Designing a minibinder against an ArpU family transcriptional regulator

The target was an ArpU family transcriptional regulator from Bacilli: MTLVPEINKKETKKNARAVLSQYRRLNRISERAPIDLKSPIITDMPRSGAQNGSQDAFLEWIDAEIERDAIVAALAKLGLVSRQILYYSFCDLEKRSNYEIGRLIGGYSDKNVEKLKAIALVEFADAYKKGKLLTLKK

The starting design was this 85-residue minibinder: DEIEDLRRLIAKLEYIVDVYEEFMARVQRRIDAVEAAGGSPANRRELAALRFRYQIYKAIRKPAKDLIKSTKRELAEKIEERARQ

The two are predicted to dock like this:
């Protein structure tokens, strides 16, 4: 009977990538506030039908902000290089190659970025929602 | 330069290992404190959670330690290869 956990790296990295790959979409949704709060006039009250559609858009916006914030919170727990690698890989406006990432964070080859990214994905899986993405070997 | 790239990778991996060893040390200090406080049911549940957290940090550290070992072997091979040219 052994109680020592061992991480399934392949599945854990897959789970981390699945969540991180959503960041750009979630960020776009959360930046599309249902109403332009800077408008000097809120000209239209949604009608009942529009209010239902507006309610659905508002709930989607809230859900997207919550999930985006969960990703940001997990990234904030990582060491700087790990955070930067995942940010440029999954969160920055443009998708960046490992070569570009190495240049942006300074002094890392694309081969080193790939190896460090693999570790960073496991770190993210532990940091996200109290380790929800960690998969242990059976 | 391949040799310098391998050295930089080892240095960063060693930093990551050090971070997780510090996390493990913090958890161990909390384990010791809870054990000193006695065996209440709440304390036993906290100990189980802390021991599991310790093992999770250890398990995250392991791939970095494994990669350090393999990277050091690759570094030694590249140094030897260069010396023979």

Every structure and binding effect I describe was computed, and none was measured.

1. Our model suggested that Q55E hindered recognition of the target. In the starting design, our first incumbent, Q55 on the binder's second helix rested against target P5. Glutamate has nearly the same shape as glutamine but carries a negative charge, and the mutant could not be placed reliably on the target. Perhaps that charge was costly beside a proline, which has nothing to balance it. The mutation was dropped.

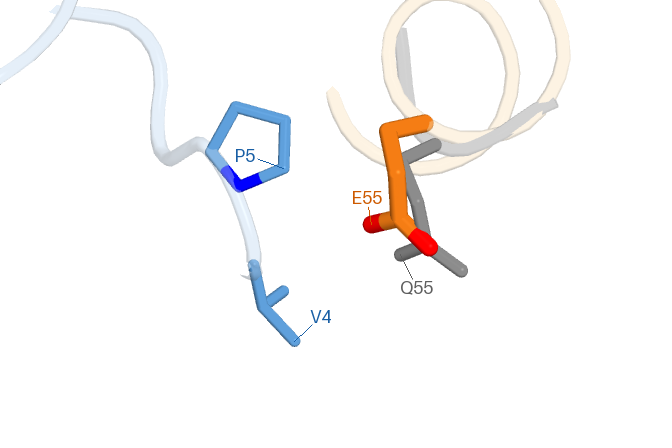
Q55E near target V4 and P5, overlaid on the incumbent's pose, with the old side chain gray, the new one orange and target residues blue. These views use one predicted model apiece and draw its polar contacts as dashes; the text goes by what most predictions agree on, which may be fewer bonds.

2. L13F+Y20R vs. the incumbent: weaker predicted binding. Both positions lay on the binder's first helix, where L13 only grazed target L116 and I119, while Y20 leaned on target E123 and hydrogen-bonded to it. Arginine might seem a natural partner for that glutamate, yet no convincing complex emerged. Losing the tyrosine ring or adding bulk at position 13 could each have been responsible, and neither mutation was kept.

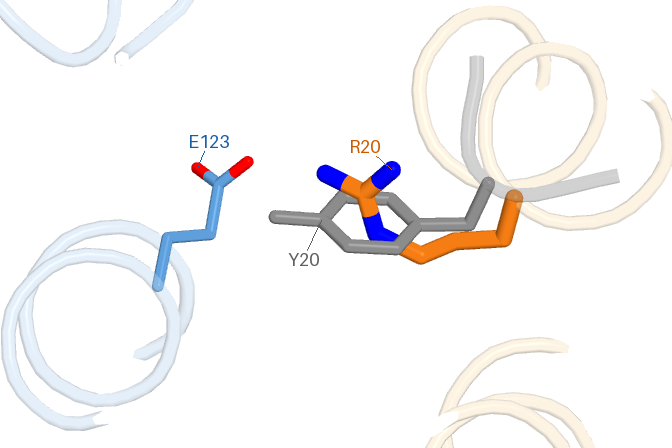
Y20R beside target E123, overlaid on the incumbent's pose.

3. My guess, going by the prediction, was that R53K+Q55M weakened binding. On the second helix, binder R53 had formed a salt bridge with target D126. Lysine keeps the charge but lacks arginine's broad hydrogen-bonding head, and methionine removed the amide from the binder residue beside target P5. The mutant's placement was too uncertain to show which loss mattered, and the incumbent stayed.

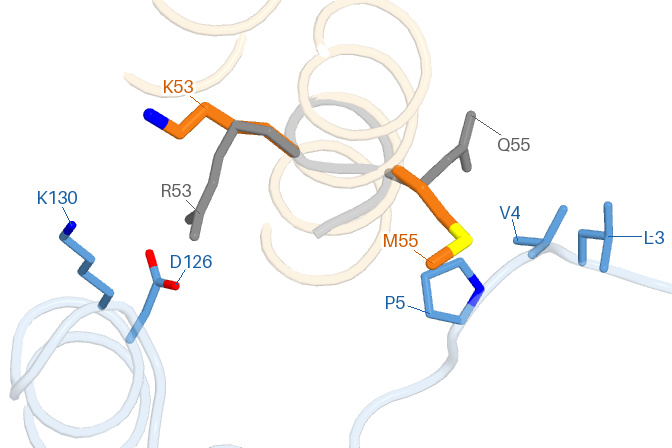
R53K+Q55M overlaid on the incumbent's pose, with target residues including P5, D126 and K130.

4. Should the binder carry L9A+I60Y, its affinity for the target was expected to fall. Binder L9, on the first helix, had nestled against target N112 and L116, and binder I60, on the second, against target V122 and D126. The mutant found no dependable fit. Alanine may have left a gap, or tyrosine may have crowded its neighbors, but the effects could not be separated. Both were discarded.

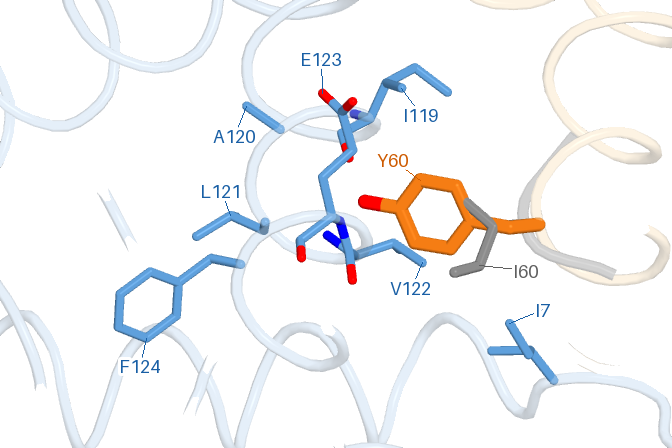
I60Y overlaid on the incumbent's pose, with target I7 and the stretch from I119 to F124.

5. Our model suggested that I60G+E80A impaired recognition. Glycine removed the side chain that had met target V122 and D126, and it also tends to destabilize helices. Binder E80, near the end of the second helix, had made no lasting contact with the target. I therefore suspected the glycine, though there was no trustworthy complex to inspect. The starting design remained the incumbent.

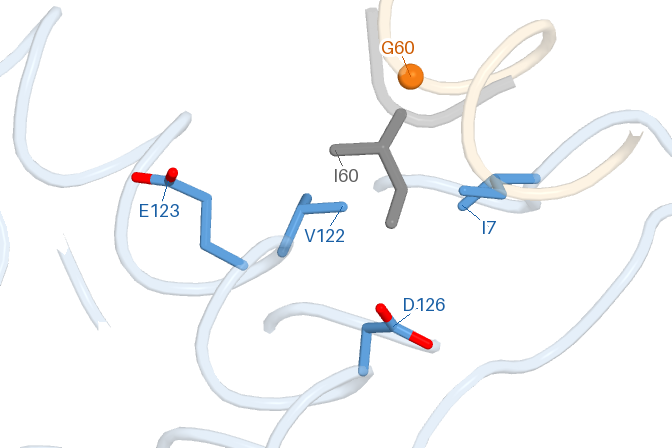
I60G overlaid on the incumbent's pose, near target I7, V122, E123 and D126.

6. F52A+P63Y vs. the incumbent: weaker, as modelled. Along the binder's second helix, F52 had lain against target P5 and L136, and P63 against target K9. This mutant removed an aromatic ring at one site and installed one at the other. Its position on the target was unresolved, so the contacts could not say which change hurt, and neither went forward.

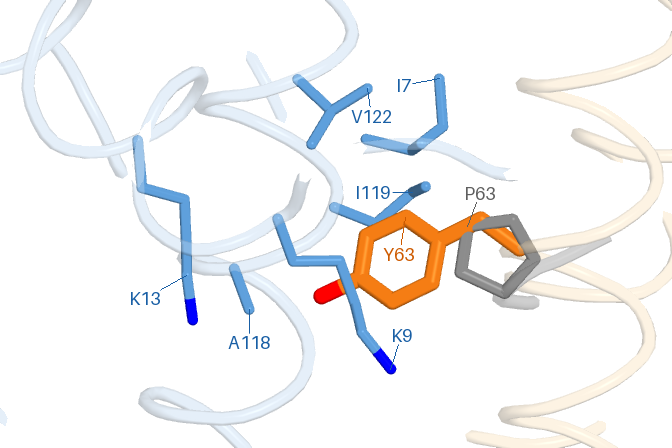
P63Y with target residues including K9, A118, I119 and V122.

7. My guess from the model was that P63F+S70D strengthened binding. Where the binder's proline had touched only target K9, F63 also reached target A118, I119 and V122, a nonpolar patch well suited to a phenyl ring. Replacing a proline may have steadied the second helix too, although P63Y had also done so, and either its hydroxyl or the accompanying F52A might explain that different result. Binder position 70 made no persistent contact before or after, and binder L67 lost touch with target K115. This mutant became the incumbent.

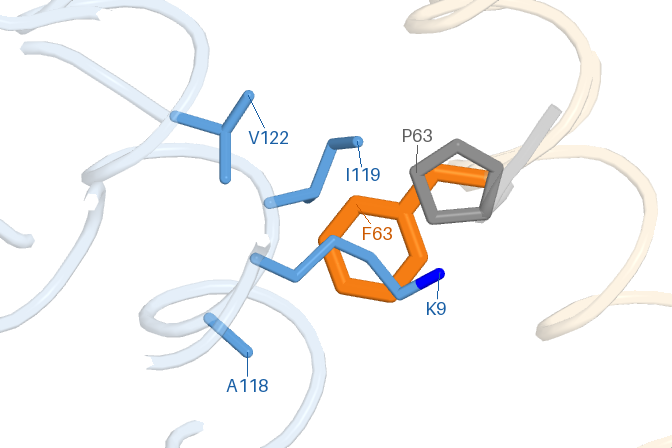
P63F with target K9, A118, I119 and V122.

8. Should the binder carry F63P, its affinity was predicted to fall sharply. This reversion kept binder D70 but removed the ring from target K9, A118, I119 and V122, and the complex was no longer well defined. It isolated position 63: S70D alone could not sustain the gain, and the phenylalanine was needed. The incumbent kept F63.

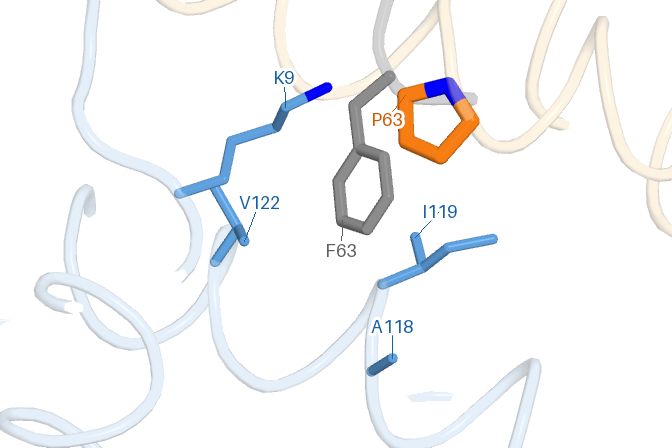
F63P with target K9, A118, I119 and V122.

9. Our model suggested that Y57H+I60R severely hindered recognition. On the second helix, binder Y57 had only brushed target D126, while I60 had sat against target V122 and D126. Arginine could in principle pair with that aspartate, but no reliable arrangement appeared, and the mutant was rejected. Tyrosine, glycine and arginine at position 60 had now all fared poorly, hinting at a need for a medium-sized hydrophobic residue, though each came with another mutation.

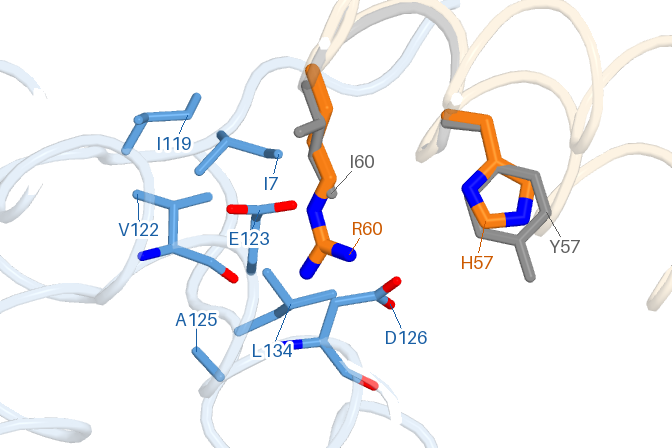
Y57H+I60R overlaid on the incumbent's pose, with target residues including V122, D126 and L134.

10. L13F+A64W vs. the incumbent: much weaker computed binding. From their respective helices, binder L13 and A64 had both lightly touched target I119, with L13 also skimming target L116. Light contact need not mean spare room, and two large rings may have overfilled this space. Without a credible complex that remained an inference. Both mutations were set aside.

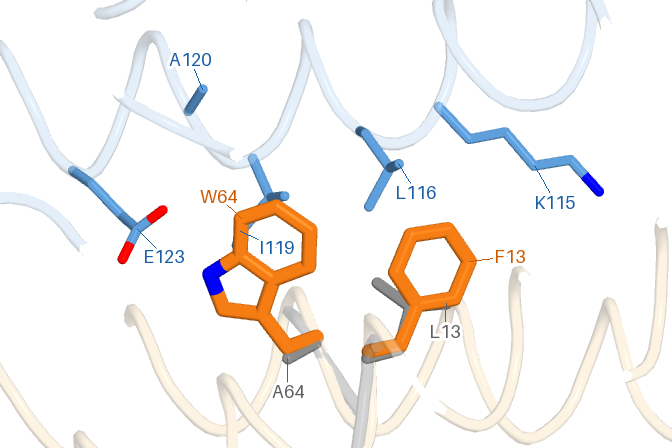
L13F+A64W overlaid on the incumbent's pose, with target residues including L116, I119 and E123.

11. My guess, based on the computation, was that F52H strengthened binding. In the incumbent, F52 had rested on target L136, whereas H52 had no stable partner on the target. Nearby, binder A59 gained contact with target P5, binder K62 met target E6, and binder I60 traded target V122 for L134. A smaller, more polar ring may have let the second helix settle differently, but the contacts did not clearly explain the gain. H52 joined F63 and D70 in the incumbent.

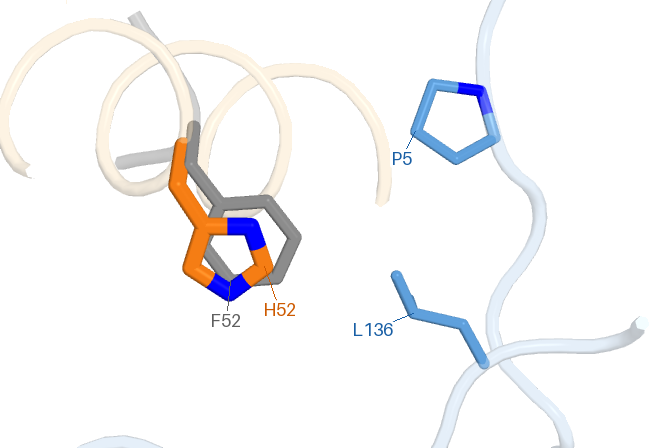
F52H with target P5 and L136.

12. Should the binder carry H52F+F63K, its modelled affinity would drop steeply. The binder adopted a different pose, in which K63 lay against target Q51 and F58 and hydrogen-bonded to the backbone of target G53, while binder F52 just grazed target M45 and S48. F52 had been compatible with the original site, so the likelier cause was putting a charge where a ring had covered a nonpolar patch, next to the like-charged target K9. The incumbent was unchanged.

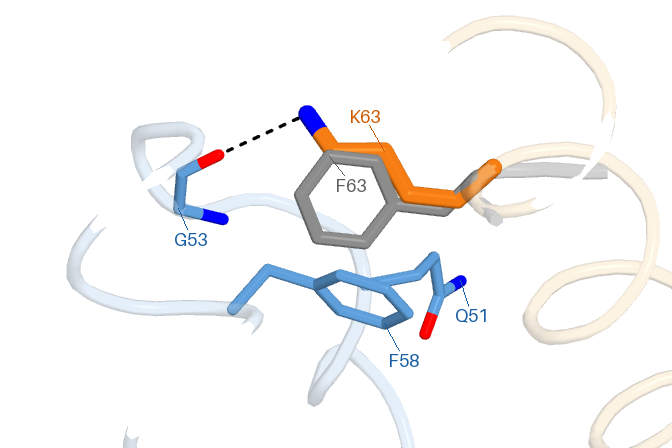
F63K with target Q51, G53 and F58, the incumbent overlaid on the mutant's pose.

13. Our model suggested that K12Q+E35K greatly enhanced recognition. On the first helix, binder Q12 kept lysine's contacts with target V81 and L116 and added target Y108. A neutral amide plausibly suited those largely nonpolar surroundings better than a charge. Binder R8 also settled against target G107, and binder L13 against target L116, while binder A59 and K62 left target P5 and E6, and binder T71 lost a hydrogen bond to target K115. Binder position 35 had no consistent target contact either way, but an indirect contribution could not be excluded. Both mutations were carried forward.

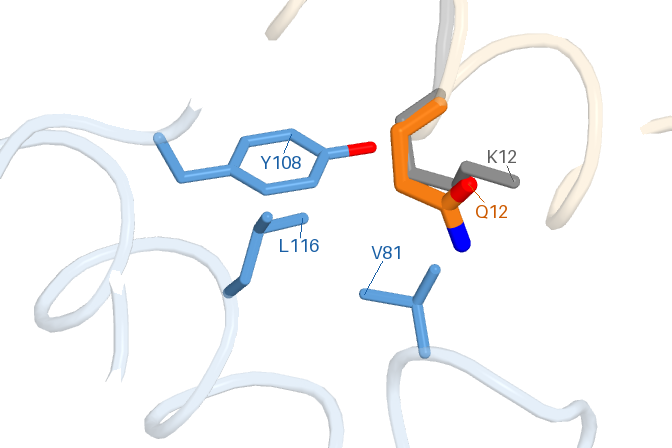
K12Q with target V81, Y108 and L116.

14. A64F vs. the incumbent: weaker in the prediction. The alanine on the second helix had scarcely reached target I119, whereas the ring pressed on target I119, V122 and E123. On the binder's first helix, D5 gained a hydrogen bond to the backbone of target S109, Q12 gained one to target S82, and L13 met target I119. However, binder R8 lost its hydrogen bond and packing with target G107, and binder L9 left target N112. The added bulk may have shifted that helix away from more valuable contacts. A64 was retained.

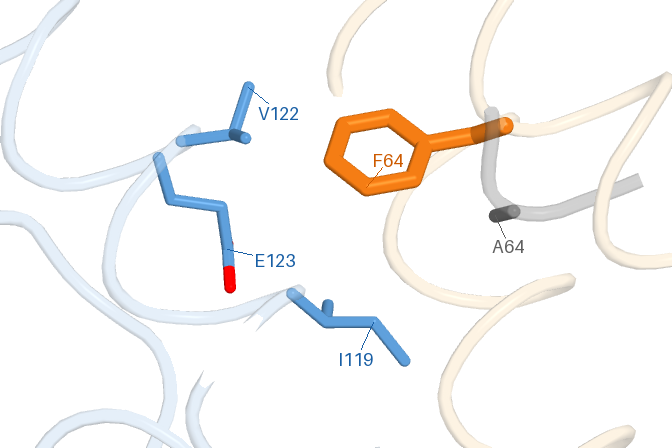
A64F with target I119, V122 and E123.

15. My guess, following the model, was that Q12K+F63K greatly weakened binding. The binder again took another pose. Its K12 left target V81, Y108 and L116 for a salt bridge with target D63, while its K63 lay against target L37 and F58 and hydrogen-bonded to the backbone of target S39. Both relocated mutants shared F63K, which pointed to that mutation, though Q12K may have added to the cost. Neither was kept.

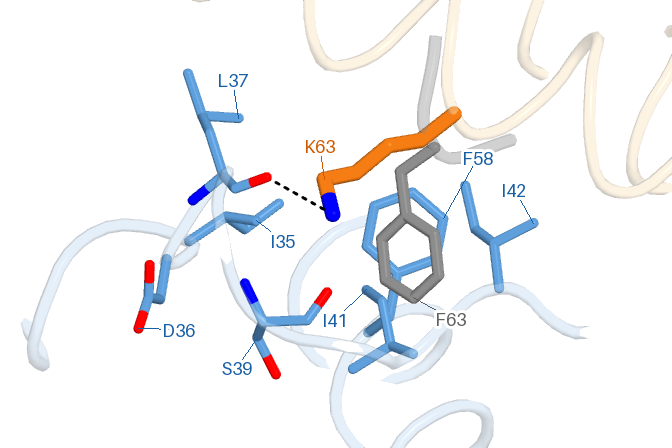
F63K with target residues including L37, S39 and F58, the incumbent overlaid on the mutant's pose.

16. Should the binder carry R8G+A64M, its affinity was expected to decline. Binder R8 had hydrogen-bonded to the backbone of the target loop at G106 and G107, and glycine gave up that hold. Binder M64 did rest on target I119, while binder I16 and A59 picked up target E123 and P5. But binder Y20 moved its hydrogen bond from target E123 to D126, and binder Q12 and F63 lost target Y108 and A118, respectively. Either the missing arginine or the bulk at position 64 could have been to blame, and the incumbent stood.

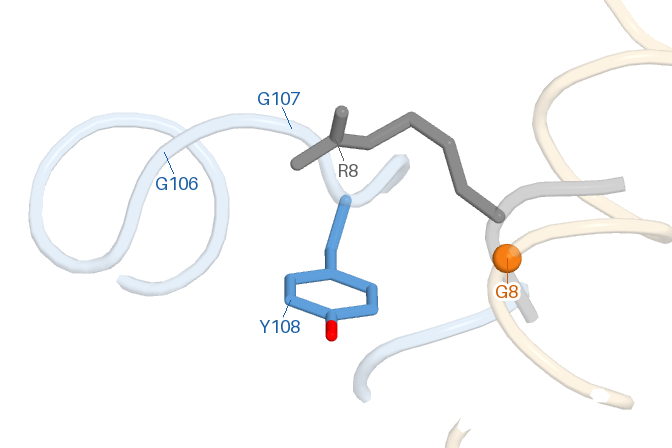
R8G with target G106, G107 and Y108.

The best design was mutant 13, which carried K12Q+E35K+F52H+P63F+S70D. Its interface was modelled with confidence, and it was predicted to bind far better than the starting design.

Its sequence was: DEIEDLRRLIAQLEYIVDVYEEFMARVQRRIDAVKAAGGSPANRRELAALRHRYQIYKAIRKFAKDLIKDTKRELAEKIEERARQ

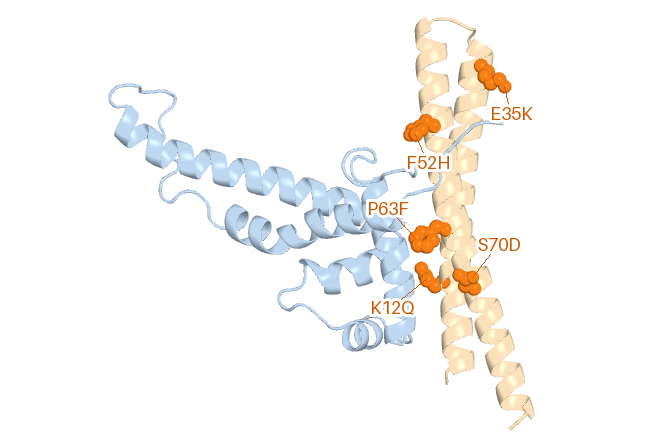
The whole final complex, with the target pale blue, the binder pale orange and the side chains that differ from the start as orange spheres.

So what did this target want? The predictions favored nonpolar side chains along the target helix bearing L116, A118, I119 and V122. The clearest case was binder F63, supported in the final model by L9, L13, I16 and L67. Binder I56 and A59 covered nonpolar target loop residues, and binder I60 lay against target D126. Neutral glutamine appeared to suit binder position 12, and histidine was preferred to phenylalanine at 52, while K35 and D70 had no demonstrated role.

Around that core, the favored design offered polar partners: binder R8 for the target backbone at G106 and G107, D5 for a backbone hydrogen bond with target N112, Y20 for target E123, R53 for target D126, and E74 for target K111 and K115. The predictions argued against binder proline at 63, glutamate at 55 and phenylalanine at 64. With less certainty, because the mutations came in pairs, they also disfavored lysine at 63, other large residues at 64, phenylalanine at 13, and replacing R8, L9, Y20, R53 or I60.